# Nanobody variants against the toxin RelG

Target, the bacterial toxin RelG: MDNYELRWKRSALKELRRLPPAAVLKLVELAESLTANPYPNGCRKLSGTEHTYRLRAGDYRLVYQVINGRLIIEVVKVGHRKEVYR

Starting nanobody, numbered sequentially along its chain: EVQLLESGGGEVQPGGSLRLSCAASGFTLGSYNMSWYRQAPGKQREWVSYIIPAGFGVYAESVKGRFTISRDNAKNTLYLQMSSLRAEDTAVYYCAKNRRGAGRITTPESVDVWGQGTLVTVKP

This is the structural model for those sequences.
Amino acid sequence: MDNYELRWKRSALKELRRLPPAAVLKLVELAESLTANPYPNGCRKLSGTEHTYRLRAGDYRLVYQVINGRLIIEVVKVGHRKEVYR
Amino acid sequence: EVQLLESGGGEVQPGGSLRLSCAASGFTLGSYNMSWYRQAPGKQREWVSYIIPAGFGVYAESVKGRFTISRDNAKNTLYLQMSSLRAEDTAVYYCAKNRRGAGRITTPESVDVWGQGTLVTVKP
């Protein structure tokens, strides 16, 4: 039984650093859960992308890519949901 | 065999600083979430900080701004730099290796290997 390897883009880590501590904890834990199940209930594929998905953690979102041939999850963006669609 | 060996504990005055080290053997430390926990007399073991493989550190509210988790992958060693120490920081500090895929990584249930601990005493 293979788990996915979790990776983070540098830009996503910069975004994470700016968030409130409680949000950081939730988002990191959510990201870790993807290594066992990259497509949990509530994930949504982003329009116009091949392998990019979005999850919500309260008022925050986590955007990630699934690289199935290499069993990799890469977090590409995190942020408050209100800031993303302006 | 996977082992974690802490060092650097001791006695310090309030406001002082200490640096804890945790030498890891039997695995590549930088490939895992790594944590520090502490246990004060009469209390349950509590999470202090963790560092993810990407090098990002996360902290319990009680220590944020005063403690810094870091690692040196070439030395396979985890660190906890503690500053502005207070009497309530007195505890045995434990290095911990988190299992992969645990989900929640801020509870003892997420840990698969514990160090033996190092005592930090902040004098009243």
């Amino acid at each position: 039984m293979d788990n996915y390897e979790l990776r983070w883009k540098r830009s996503a880590l910069k975004e994470l650093r700016r968030l409130p501590p409680a949000a950081v904890l939730k988002l990191v834990e959510l990201a870790e859960s993807l290594t066992a199940n990259p497509y949990p209930n509530g994930c949504r594929k982003l329009s116009g992308t091949e392998h990019t998905y979005r999850l919500r953690a309260g008022d925050y979102r986590l955007v990630y890519q699934v690289i199935n041939g290499r069993l990799i999850i890469e977090v590409v963006k995190v942020g408050h949901r209100k800031e993303v669609y302006r | 065999e996977v082992q974690l060996l802490e060092s650097g504990g001791g006695e310090v005055q309030p406001g002082g600083s200490l640096r804890l080290s945790c030498a890891a053997s039997g695995f590549t430390l930088g490939s895992y979430n790594m944590s520090w926990y502490r246990q004060a007399p009469g209390k349950q073991r509590e999470w202090v900080s963790y560092i993810i493989p990407a090098g990002f550190g996360v902290y319990a509210e009680s220590v944020k701004g005063r403690f810094t988790i870091s690692r040196d992958n070439a030395k396979n060693t985890l660190y906890l730099q503690m500053s502005s120490l207070r009497a309530e920081d007195t505890a045995v500090y434990y290095c911990a290796k988190n299992r992969r895929g645990a989900g929640r990584i801020t509870t003892p249930e997420s840990v698969d290997v514990w160090g033996q601990g190092t005592l930090v005493t902040v004098k009243p």

All structures and binding outcomes here are predictions, with no experimental measurements behind them.

## Design 1

Problem: Binder R100, in CDR3, only grazes target N3. What does R100H do?

Solution: The replacement is predicted to be neutral, so the starting nanobody remains the working design. Histidine also just brushes N3, suggesting that this contact contributes little.

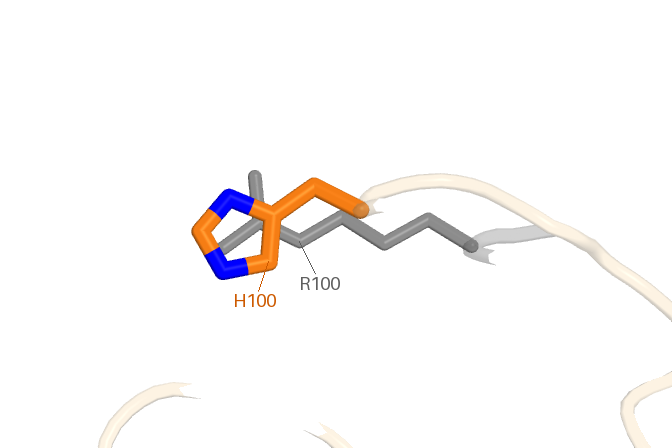
R100H, with the old side chain gray and the new one orange; target residues, blue in close-ups, are too distant to appear. The close-ups each come from a single predicted structure, whose polar contacts are dashed; only those that persist from model to model count as bonds in the text.

## Design 2

Problem: Binder G103, in CDR3, lightly touches target E29 and E32. How does G103N fare?

Solution: Predicted binding is about the same, and glycine stays. Asparagine skims target E29 and S33, apparently adding little, while binder I105 gains contact with E29.

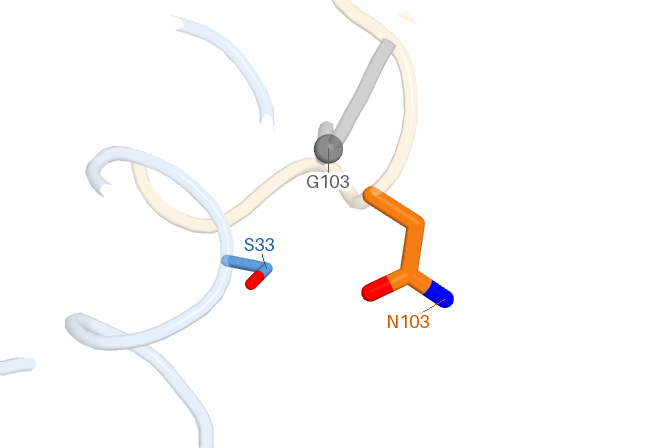
G103N beside target S33.

## Design 3

Problem: Binder G57, in CDR2, has no consistent target contact. Does G57A matter?

Solution: It comes out level in the prediction and is not kept. Alanine also makes no lasting contact, although binder I105 again settles against target E29.

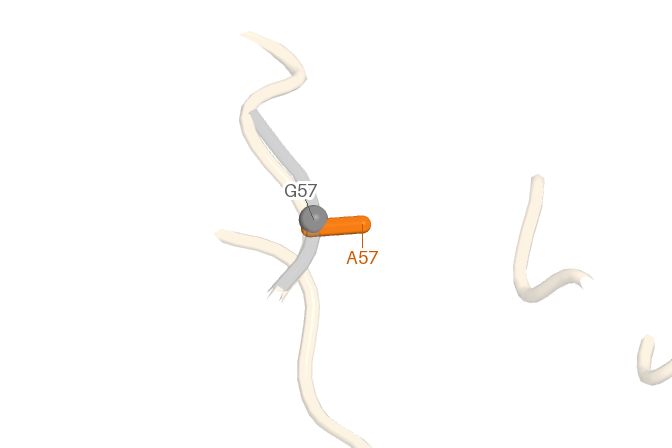
G57A, with no target residue near enough to show.

## Design 4

Problem: Binder F56, in CDR2, rests against the target's helical residues L13, L16, R17 and V24. What follows from F56L?

Solution: Predicted binding hardly changes, and F56 stays. Leucine contacts only L16 and R17, while binder N33 gains packing with target E32 and binder I105 a backbone hydrogen bond to target E29. A smaller hydrophobic side chain seems sufficient here.

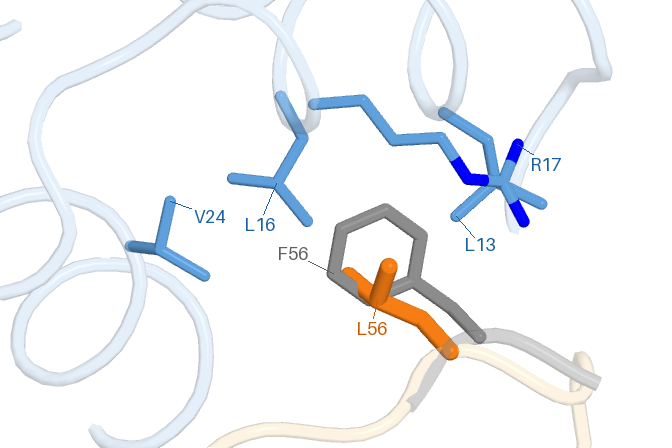
F56L among target L13, L16, R17 and V24.

## Design 5

Problem: Binder N33, in CDR1, hydrogen-bonds to E32 on a target helix. What is the effect of N33L?

Solution: It is predicted to improve binding and enters the working design. Leucine trades the hydrogen bond for packing against E32. Backbone hydrogen bonds appear from binder G101 to target T35 and from binder I105 to target E29, and I105 also meets target V28. Glutamate has a nonpolar stem, which leucine may cover in a way that helps seat CDR3.

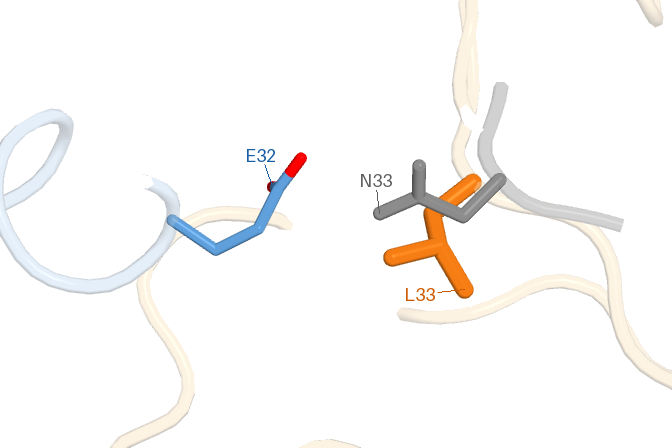
N33L next to target E32.

## Design 6

Problem: Binder I105, in CDR3, lies against target V28, E29 and E32, with a backbone hydrogen bond to E29. How does I105R compare?

Solution: Predicted binding is much stronger, and the replacement is carried forward. Arginine lies along E29 and E32, giving up the V28 contact and the hydrogen bond, while binder Y50 gains contact with target L25. A long, positive side chain probably suits this acidic face of the helix.

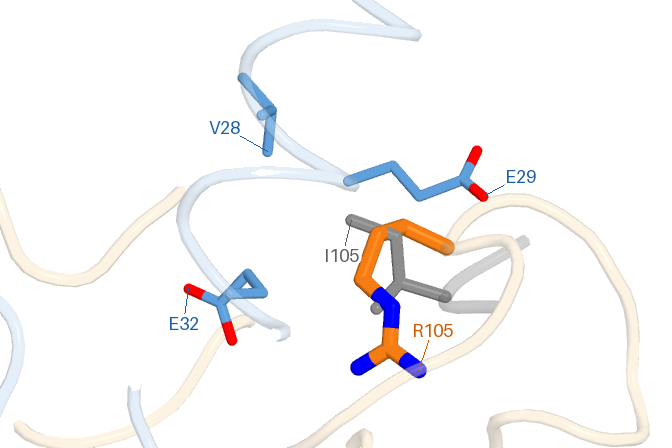
I105R with target V28, E29 and E32.

## Design 7

Problem: Binder G101, in CDR3, makes a backbone hydrogen bond to target T35. What happens with G101N?

Solution: This design comes out behind in the prediction, so glycine stays. Asparagine still hydrogen-bonds to T35, and binder R105 gains a salt bridge with target E32, but binder L33 loses its packing there. Making room for a side chain may shift the neighbouring contacts.

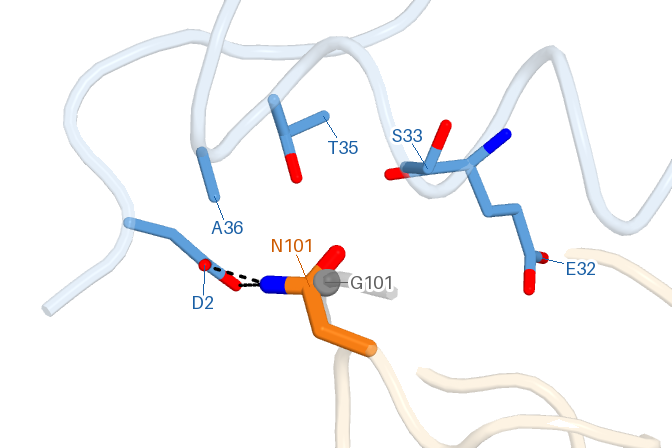
G101N among target D2, E32, S33, T35 and A36.

## Design 8

Problem: Binder L33 sits against target E32. What does L33H change?

Solution: It is predicted to impair binding greatly and is dropped. Histidine both touches and hydrogen-bonds to E32, and binder R105 forms a salt bridge with that glutamate. However, R105 leaves target E29, and binder A54 leaves target W8 and L13. The rigid polar ring may gain its local bond at the expense of the wider fit.

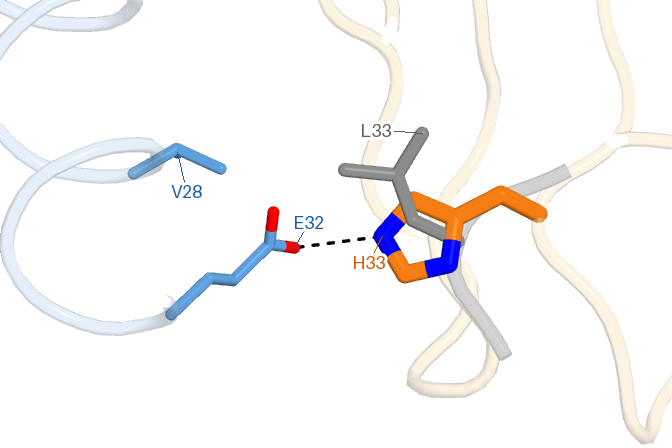
L33H near target V28 and E32.

## Design 9

Problem: Binder A102, in CDR3, just reaches target S33. Does A102R make a difference?

Solution: The model finds it about as likely to bind, and alanine stays. Arginine makes fuller contact with S33, but leaning on this small polar residue apparently adds little.

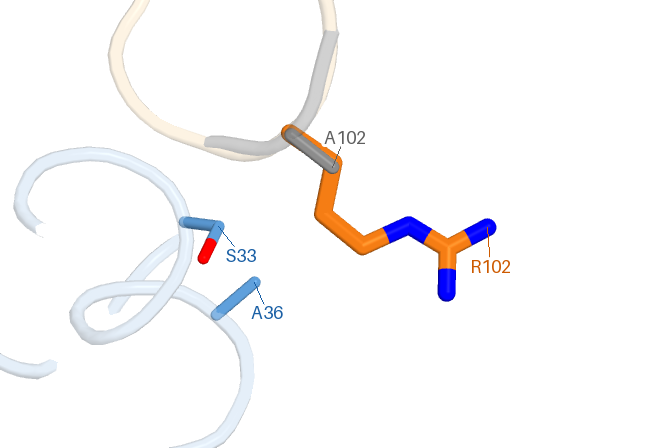
A102R beside target S33 and A36.

## Design 10

Problem: Binder R104, in CDR3, has a glancing contact with target E29. How does R104N fare?

Solution: It is predicted to be neutral and is not adopted. Asparagine touches E29 just as lightly, so the charge at this position seems dispensable.

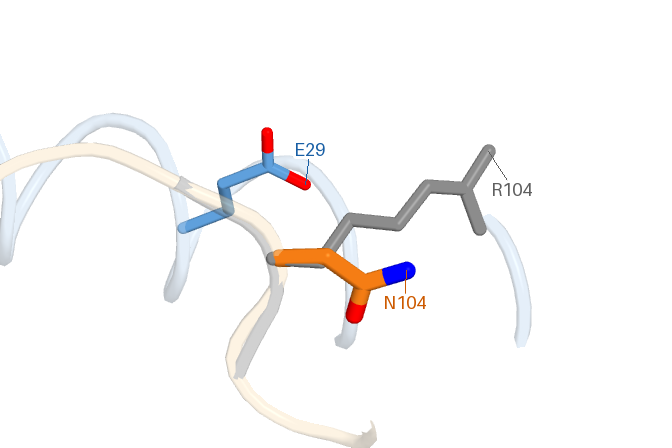
R104N near target E29.

## Design 11

Problem: In the working design, binder G103 brushes target E29. What does G103K do?

Solution: By the model, this design is far less likely to bind, and G103 stays. The nanobody cannot be placed reliably on the target, so contacts offer no explanation. Asparagine was tolerated in an earlier background, so lysine's length or charge may be the difficulty.

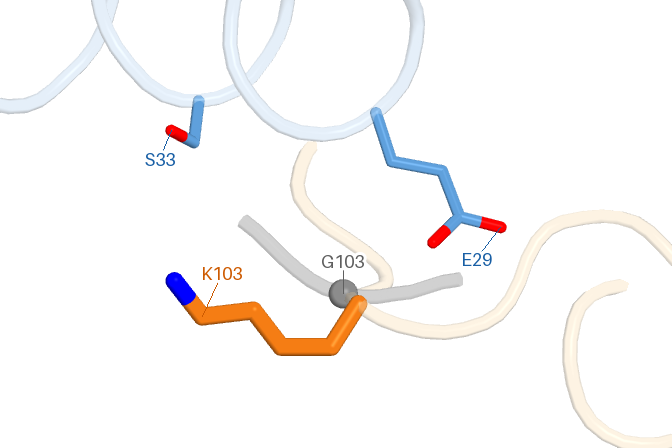
G103K with target E29 and S33.

## Design 12

Problem: Binder P53, in CDR2, makes marginal contact with target E32. What follows from P53A?

Solution: It comes out ahead in the prediction and joins the working design. Alanine has no persistent target contact, so the contacts do not explain the gain. Removing proline's backbone constraint might let CDR2 settle more comfortably.

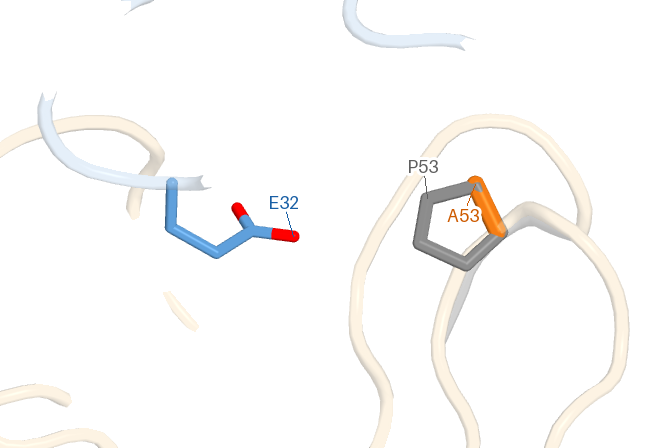
P53A near target E32.

## Design 13

Problem: Binder V58, in CDR2, nestles against target V24 and L25. How does V58T compare?

Solution: Predicted binding is essentially unchanged, and valine stays. Threonine, similar in shape but more polar, only skims both residues. New contacts from binder F56 to target V24 and binder T106 to target L25 may compensate.

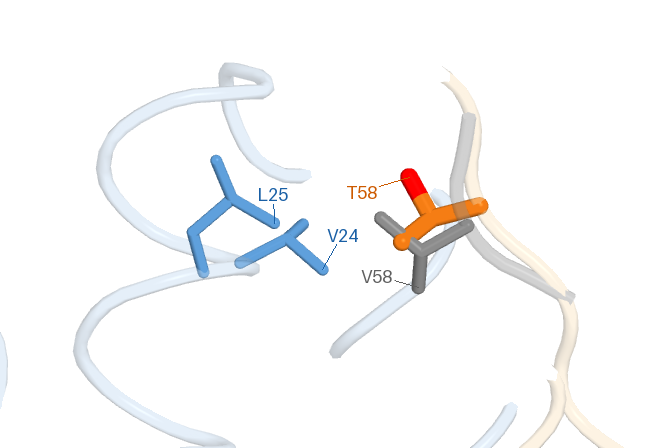
V58T beside target V24 and L25.

## Design 14

Problem: Binder L33 leans on target E32. What is the effect of L33V?

Solution: The replacement is predicted to be strongly deleterious and is discarded. Valine still meets E32, while target V24 exchanges its contact with binder V58 for one with binder F56. These changes hardly explain so large an effect, though valine's shorter, beta-branched shape may fit less well.

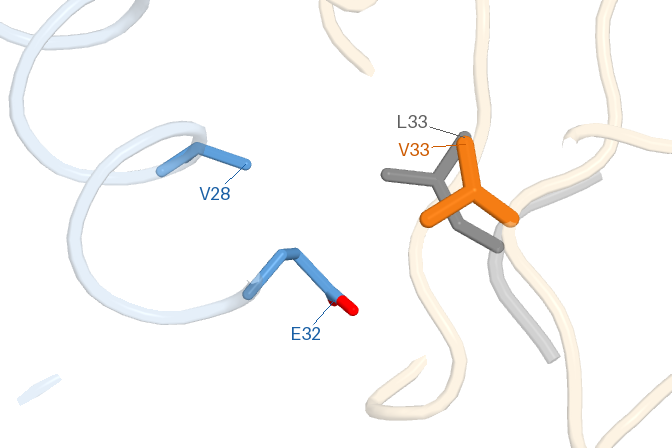
L33V with target V28 and E32.

## Design 15

Problem: With binder L33 still against target E32, what does L33S do?

Solution: Predicted binding is much weaker, so leucine stays. Serine makes no stable target contact. Binder A54 loses target L13 and binder R105 loses target E29, although binder F56 gains target V24. Serine is probably too small and polar to fill leucine's space.

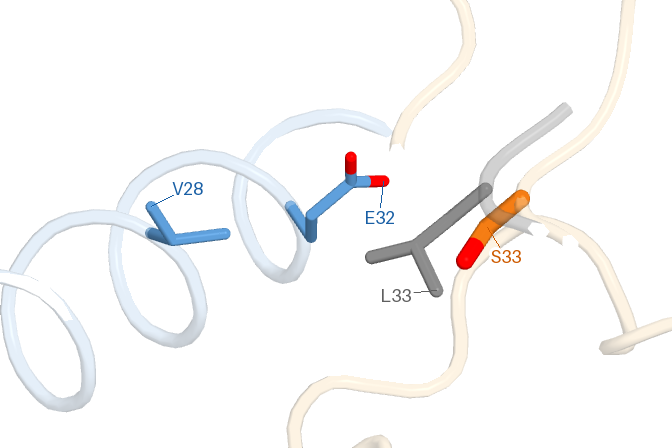
L33S near target V28 and E32.

## Design 16

Problem: Binder F56 now contacts target L16 and R17. How does F56Y fare?

Solution: It is predicted to impair binding and is not kept. Tyrosine touches the same residues, leaving the cause unclear. Since leucine was tolerated earlier, the added hydroxyl may be poorly suited to this largely nonpolar patch.

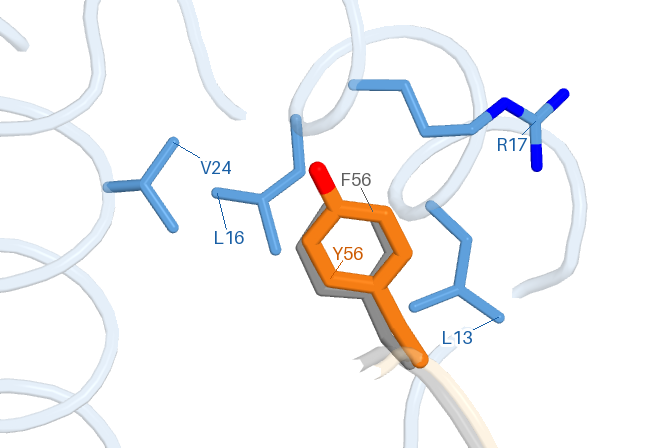
F56Y among target L13, L16, R17 and V24.

## The final design and what RelG favors

The best overall is design 12, carrying N33L + P53A + I105R. Its predicted binding is far stronger than that of the start, and its interface is modelled with confidence.

Final sequence: EVQLLESGGGEVQPGGSLRLSCAASGFTLGSYLMSWYRQAPGKQREWVSYIIAAGFGVYAESVKGRFTISRDNAKNTLYLQMSSLRAEDTAVYYCAKNRRGAGRRTTPESVDVWGQGTLVTVKP

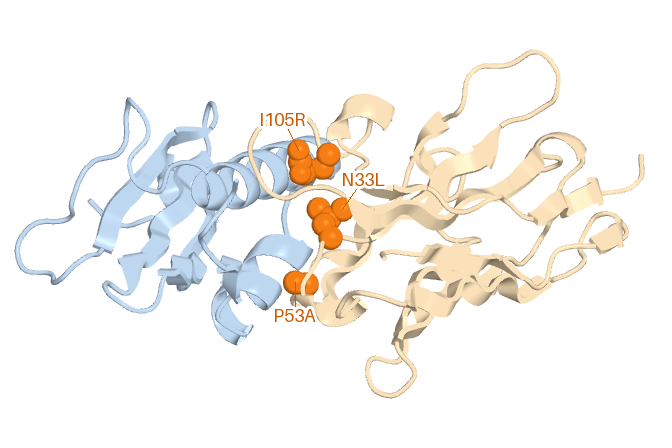
The final complex, with RelG pale blue, the nanobody pale orange and the side chains of N33L + P53A + I105R as orange spheres.

The predictions favor a binder that covers the target's acidic E29 and E32 with arginine at binder position 105 and leucine at 33. Shape appears to matter at 33: asparagine and histidine fall behind despite their hydrogen bonds, as do the smaller valine and serine. Nearby, glycine is preferred to asparagine at binder 101, where the backbone bonds to target T35.

The rest of the modelled interface is largely hydrophobic. Binder W47, Y50, I52, A54 and V58 together cover target W8, L13, V24, L25 and V28, though of these binder positions only 58 is varied, and it tolerates threonine. Binder 56 accepts phenylalanine or leucine against target L16 and R17, and alanine is favored over proline at binder 53.

The replacements tried at binder 57, 100, 102 and 104 make little predicted difference. The predictions argue against tyrosine at binder 56 and lysine at 103, and they reward added positive charge only at 105, where it lies directly along the target's glutamates.